# A nanobody against a Brevundimonas isomerase

## The starting interface

The starting design is a nanobody (VHH) set against a helical face of 5-carboxymethyl-2-hydroxymuconate isomerase from Brevundimonas. All structures and effects described here come from computation, and none has been checked by experiment.

Target sequence: MPQITLEHSPHFDGTDWRALALEIHQLCVDVVGATTQACKTRIVRCDDLIIADGDPAQAMVHCDLRILTGRTQEQKTALGEAVQAALLAGVKPYDGPAQISVEIGALDKDNYRKVTLGG

Starting nanobody: EVQLLESGGGEVQPGGSLRLSCAASGFIVSSNMMSWYRQAPGKQREWVSTIIRAGLPRYAESVKGRFTISRDNAKNTLYLQMSSLRAEDTAVYYCAALVDIGGFNDKLLYWGQGTLVTVKP

Co-folded model of the target and the binder:
């Protein structure tokens, strides 16, 4: 049940975020055996963002990707690297300073709840 | 010191093939994410292909089925095998590496100087 959040600075507004999110969904399928139906991505543009020394030229993208417990560390490492590669390749080119980060976290299967409506 | 040196560029007829090389020093190619980018005159730099540490290759849609990224651990070298070349593939091709500094997965992006590929009209 991948829960994915992509937070980005305004420097990346021209990025095709829909296409990039769908690519990340496919990586979840290919690398950790998720289903496409289970992947959910939210895109958050950060209007008020302070990075390092506060120079407004500083840009960022951060992906928080949470998956149910039970995957191996090797699978999570491969997914994190694949997602970072996809972000680096897929965001709008920017020549200024930028930080692109990904964290693979856990959804505790015993505490996660979901229902599907409208089938 | 991290260095990337591209080679293998040149002139080729449409439909032809070239193999680009990127010799790396200061890090191990198979232990890091490696990419190819290209830049045509007057255009923004464009992602071409990436291979991650685990060996998973990814390609831009414009080159899928025509280009193959690979690496040779003994030579510490990244390759781009290009086939079925078209006029729109004319560009300076850059090798890029995402190298971990300090061991905290805090990586820097390094660029080579580029190699020119010209596909004649």
């Amino acid at each position: 049940m991948p829960q994915i959040t992509l937070e980005h600075s305004p420097h990346f507004d021209g990025t095709d975020w829909r296409a990039l999110a769908l690519e990340i969904h496919q990586l979840c399928v290919d690398v950790v055996g998720a289903t496409t139906q289970a992947c959910k991505t939210r895109i958050v543009r950060c209007d008020d963002l302070i990075i390092a020394d506060g120079d407004p030229a500083q840009a960022m993208v951060h992906c928080d990707l949470r998956i149910l417990t039970g995957r191996t560390q090797e699978q999570k490492t491969a997914l994190g690297e694949a997602v970072q590669a996809a972000l680096l390749a897929g965001v709008k080119p920017y020549d200024g300073p930028a930080q692109i980060s990904v964290e693979i976290g856990a959804l505790d299967k015993d505490n996660y709840r979901k229902v599907t409506l409208g089938g | 010191e991290v260095q990337l040196l591209e080679s293998g560029g040149g002139e080729v007829q449409p439909g032809g093939s070239l193999r680009l090389s990127c010799a790396a020093s200061g890090f191990i190619v198979s232990s890091n994410m490696m990419s190819w980018y290209r830049q045509a005159p007057g255009k923004q730099r464009e992602w071409v292909s990436t291979i991650i540490r685990a060996g998973l290759p990814r390609y831009a849609e414009s080159v899928k089925g025509r280009f193959t990224i690979s690496r040779d651990n003994a030579k510490n070298t990244l390759y781009l095998q290009m086939s079925s070349l078209r006029a729109e593939d004319t560009a300076v091709y850059y090798c890029a590496a995402l190298v971990d500094i300090g061991g905290f997965n805090d990586k820097l992006l390094y660029w080579g100087q580029g190699t020119l590929v010209t596909v004649k009209p």

Residues are numbered sequentially along each chain, not by an antibody scheme. Among the nanobody's binding loops, CDR1 places Met33 on target Ala85, while CDR3 brings Leu98 and Leu109 against target Leu88. In CDR2, Ile52 meets target Ala82, Arg53 forms a salt bridge with target Glu81, and Arg58 pairs with target Glu23 while leaning on Leu27. Framework Trp47 covers target Ala89.

## Binder positions 33, 58 and 107

What does M33L/R58Y do to the starting design? Predicted affinity falls sharply. Tyrosine lacks the charge that pairs Arg58 with target Glu23, and branched leucine replaces the methionine over target Ala85. The variant cannot be placed reliably on the target, so its new contacts are unknown.

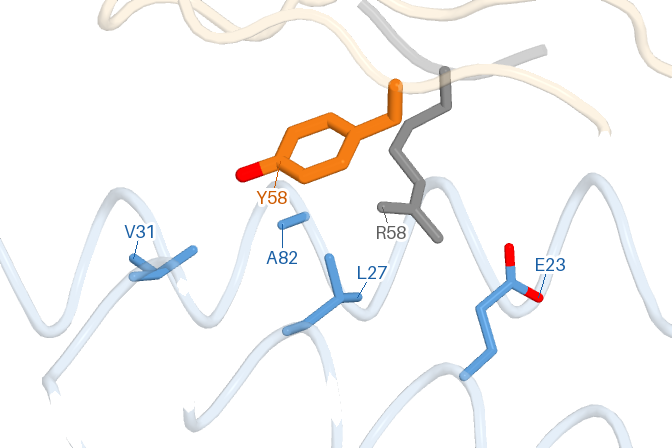
R58Y is shown near target Glu23, Leu27, Val31 and Ala82, with the old side chain gray, the new one orange and target residues blue. The close-ups each come from a single predicted structure, whose polar contacts are dashed; some don't hold up in repeat predictions, and the text doesn't count them.

How does M33L/R58N compare with the start? It is a poorer predicted binder. Asparagine is polar but short and neutral, so it cannot reproduce the salt bridge to target Glu23. Again the binding geometry is uncertain, and either mutation could be responsible.

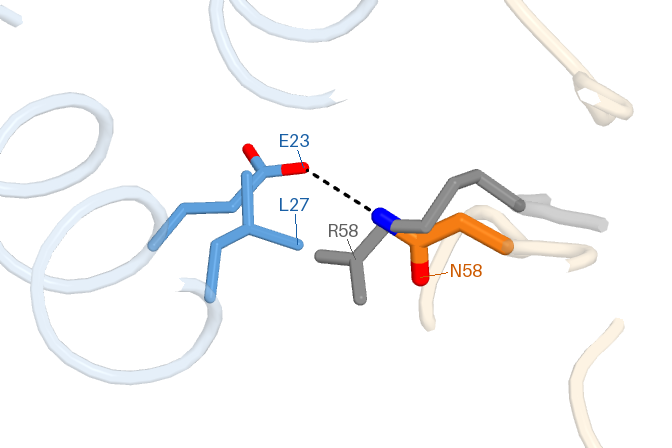
R58N is shown beside target Glu23 and Leu27.

What follows from K107F in CDR3? Computed binding goes up, making this the current lead. Lys107 only grazes target Glu81 and Gln84, and phenylalanine just brushes Gln84. Elsewhere, binder Thr50 settles against target Ala85 and binder Arg53 gains a backbone hydrogen bond to target Glu81, so the benefit may be indirect.

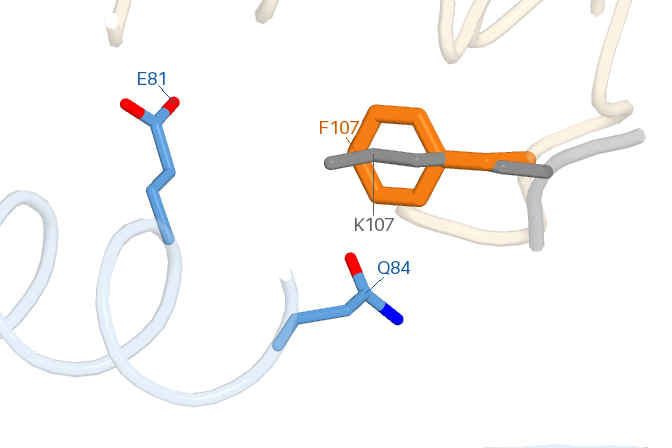
K107F is shown with target Glu81 and Gln84.

With Phe107 in place, how does M33L/R58V fare? The pair is predicted to weaken binding greatly. Valine has neither the reach nor the charge that Arg58 offers target Glu23. No dependable structure emerges, however, and the change over target Ala85 may also contribute.

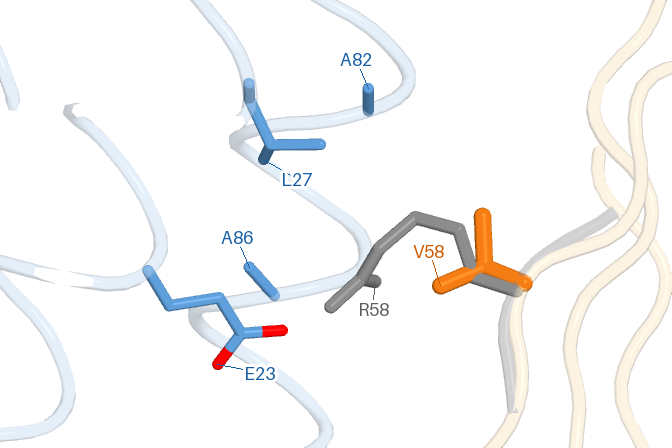
R58V is overlaid on the earlier design's pose, near target Glu23, Leu27, Ala82 and Ala86.

## CDR1 and CDR3 along the target helix

What is the effect of M33G/F107T? Predicted affinity rises, and both mutations carry forward. Glycine gives up methionine's contact with target Ala85, threonine skims target Gln84 as phenylalanine does, and binder Arg53 loses its backbone hydrogen bond. These contacts do not explain the gain.

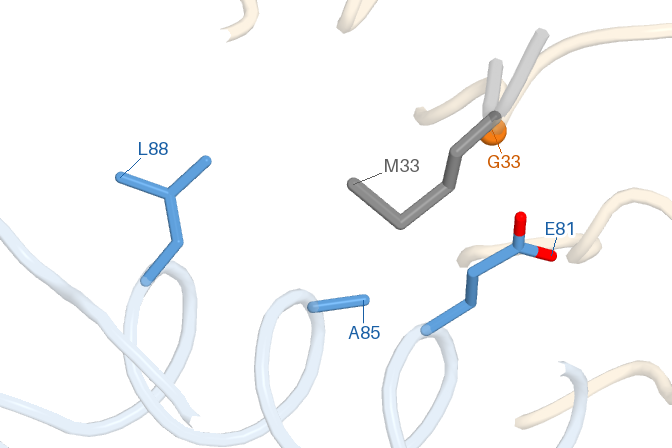
M33G is shown facing target Glu81, Ala85 and Leu88.

What happens with G33W/L98A? The result is a much better predicted binder and becomes the current lead. Where glycine makes no lasting contact, Trp33 lies across target Glu81, Ala85 and Leu88 and hydrogen-bonds to Gln84. Alanine's small side chain plausibly lets the broad ring sit close to the helix.

Binder Ala98 gives up leucine's contact with target Leu88, perhaps making room for the tryptophan, though this round does not separate the mutations. Framework Tyr37 now meets target Ala89 and hydrogen-bonds to its backbone, and binder Arg53 recovers its backbone bond to target Glu81.

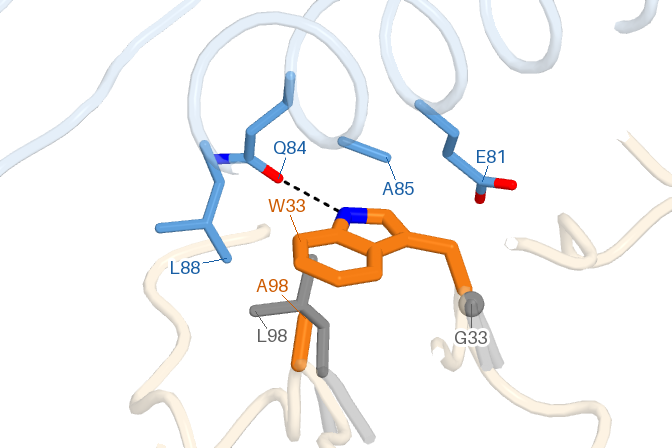
G33W/L98A is shown against target Glu81, Gln84, Ala85 and Leu88.

## The CDR2 arginines

How does the current lead respond to R58K/T107Y? Computed binding goes down steeply. Lys58 stays on target Leu27, but its salt bridge goes to target Asp30 instead of Glu23. Tyr107 brushes target Gln84, which Thr107 no longer steadily reaches. A positive charge alone may not replace arginine, although the tyrosine could share the blame.

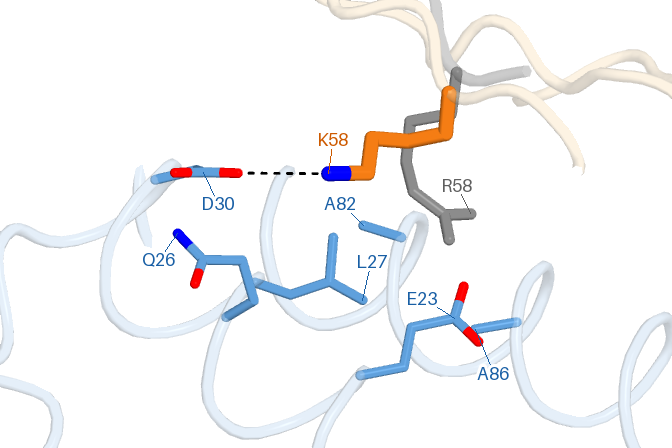
R58K is shown among target residues including Glu23, Leu27 and Asp30.

What about R53N/R58M? The predicted effect is negative. Asn53 keeps the backbone hydrogen bond to target Glu81 but loses the packing and salt bridge there. Met58 touches target Leu27, Ala82 and Ala86 but cannot pair with Glu23. The added nonpolar contact apparently fails to offset the lost charge pairs.

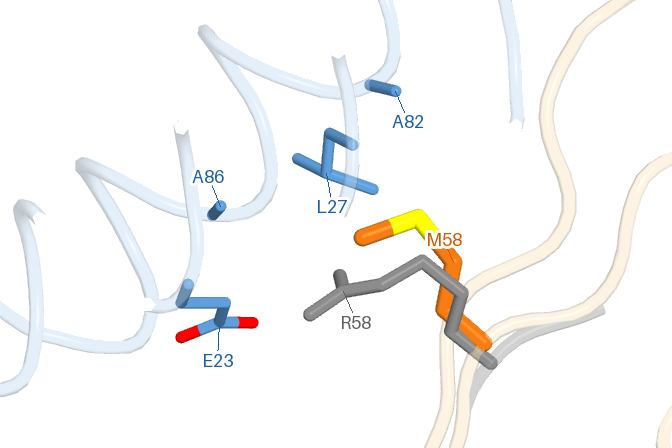
R58M is shown with target Glu23, Leu27, Ala82 and Ala86.

## CDR1 and the surface around target Ala85

What does W33M do on its own? Predicted affinity falls a long way. Methionine retains target Ala85 but loses Glu81, Leu88 and the hydrogen bond to Gln84. Binder Tyr37 also leaves target Ala89, and binder Ile52 leaves target Ala78. This single mutation shows how much the current lead depends on tryptophan, probably for both its breadth and its ring NH.

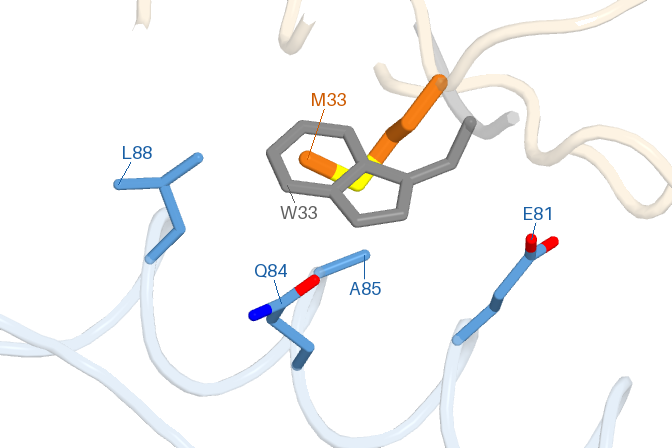
W33M is shown over target Glu81, Gln84, Ala85 and Leu88.

Does N32P/T107I change the picture? Computed binding stays about level, and the current lead is kept. Pro32 rests on target Glu81, which asparagine only grazes, and Ile107 makes slight contact with target Gln84. These additions may be offset as binder Tyr37 releases target Ala89 and binder Arg53 loses its backbone bond.

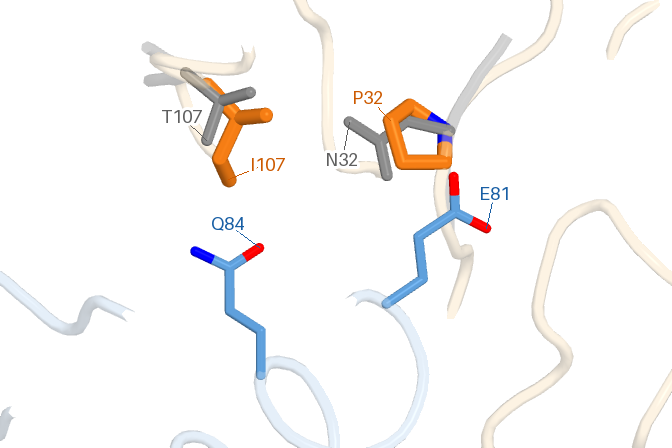
N32P/T107I is shown near target Glu81 and Gln84.

How does W33R/R58M perform? It is a far poorer predicted binder. Arg33 still hydrogen-bonds to target Gln84 and meets Ala85, but misses Glu81 and Leu88. Met58 trades the target Glu23 salt bridge for nonpolar contacts, while binder Tyr37 and Leu109 leave target Ala89 and Leu88, respectively. Keeping the hydrogen bond seems insufficient against these losses.

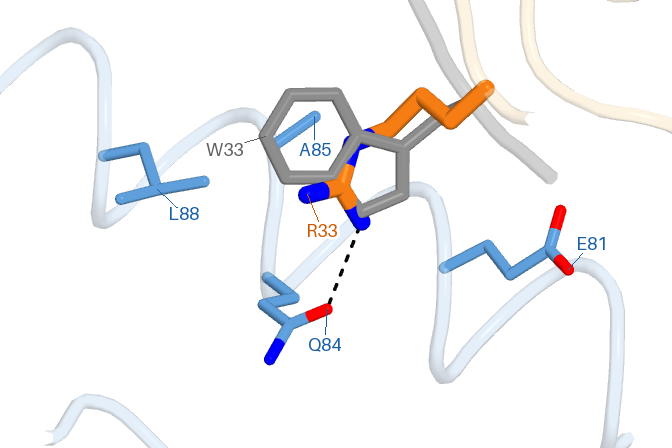
W33R is shown against target Glu81, Gln84, Ala85 and Leu88.

And W33L/R58M? The predicted effect is strongly negative. Of tryptophan's target partners, leucine keeps only Ala85, and binder Tyr37 again leaves target Ala89. Met58 lies against target Leu27, Ala85 and Ala86 without a salt bridge. Hydrophobic character alone appears inadequate for this pair of positions.

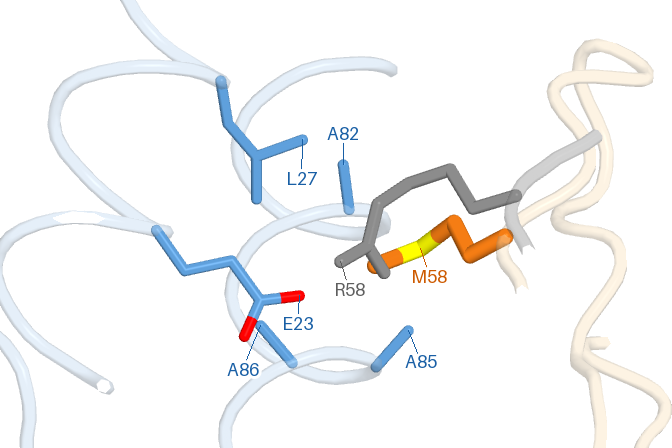
R58M is shown beside target Glu23, Leu27, Ala82, Ala85 and Ala86.

## CDR2 and its neighbours

What comes of R53K/R58Y? Predicted affinity falls markedly. Despite its charge, Lys53 holds only the backbone bond to target Glu81. Tyr58 contacts target Leu27, Val31 and Ala82 but not Glu23, and binder Tyr37 loses its hydrogen bond. The missing salt bridges are a likely cause.

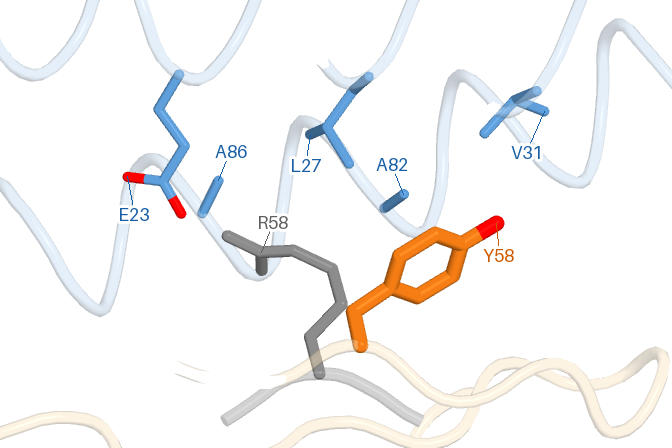
R58Y is shown with target Glu23, Leu27, Val31, Ala82 and Ala86.

Where does W33P/T50D take the design? Computed binding goes down sharply. Proline keeps only target Glu81 from tryptophan's footprint, and Asp50 scarcely reaches target Ala85, where threonine sits closely. Binder Tyr37 and Arg58 lose target Ala89 and Leu27, respectively. Removing the ring and putting a charge beside a nonpolar patch may both be costly.

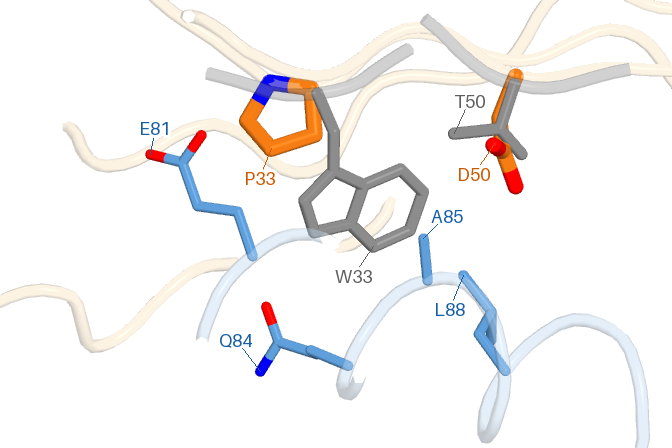
W33P/T50D is shown facing target Glu81, Gln84, Ala85 and Leu88.

What results from I52M/R58H? These mutations are predicted to weaken binding severely. Met52 keeps isoleucine's contacts with target Glu81 and Ala82 but drops Ala78. Histidine, shorter than arginine and mostly neutral, loses target Glu23 and hardly reaches Leu27. Binder Arg53's backbone bond also disappears, suggesting a looser CDR2 overall.

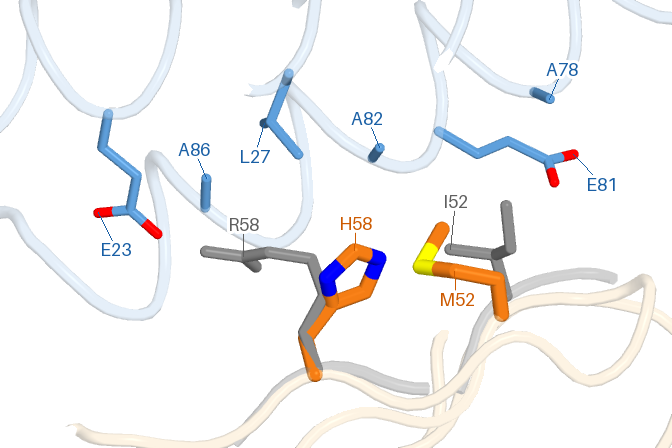
I52M/R58H is shown among target residues including Glu23, Leu27, Ala78 and Glu81.

How does P57I/D100E fare? Predicted affinity rises, and the variant becomes the current lead. Neither position 57 in CDR2 nor 100 in CDR3 consistently touches the target, before or after. Binder Trp33 adds packing against target Gln84, so the loops may settle differently, but the contacts offer no direct explanation.

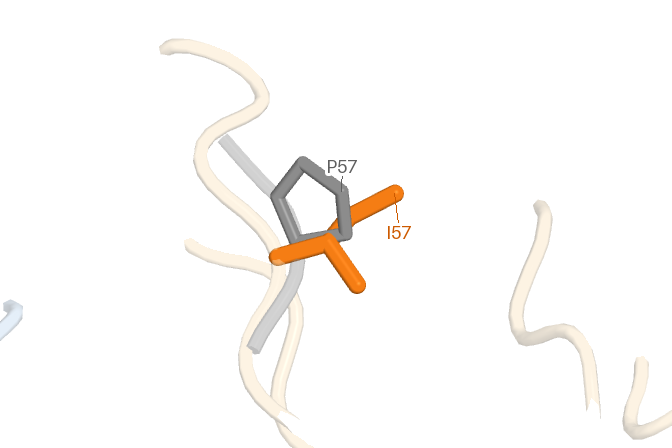
P57I is shown with no target residue near enough to draw.

## The whole interface

That variant is the best overall and a far better predicted binder than the start, from which it differs by M33W/P57I/L98A/D100E/K107T. Its interface is modelled with confidence.

Final nanobody: EVQLLESGGGEVQPGGSLRLSCAASGFIVSSNWMSWYRQAPGKQREWVSTIIRAGLIRYAESVKGRFTISRDNAKNTLYLQMSSLRAEDTAVYYCAAAVEIGGFNDTLLYWGQGTLVTVKP

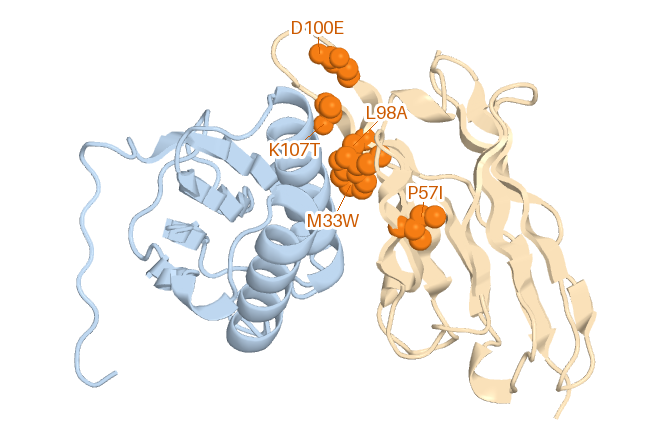
The final complex is shown with the target pale blue, the binder pale orange and side chains that differ from the start as orange spheres.

Against this target, the predictions favor tryptophan at binder position 33, spanning target Glu81, Gln84, Ala85 and Leu88 and hydrogen-bonding to Gln84. They also favor arginines at binder positions 53 and 58, paired with target Glu81 and Glu23. Every replacement of either arginine accompanies lower predicted affinity, although none is tried alone.

Nonpolar and aromatic binder side chains complete the surface: Ile52 on target Ala78 and Ala82, Leu109 on target Leu88, and Tyr37 and Trp47 on target Ala89, with the tyrosine bonding to its backbone. Binder Gln44 meets target Pro93 in a loop. Binder positions 57, 100 and 107 make little contact and appear to leave room for variation.

The predictions argue against shrinking Trp33, trading the salt bridges for extra hydrophobic contact, or assuming that lysine can stand in for arginine.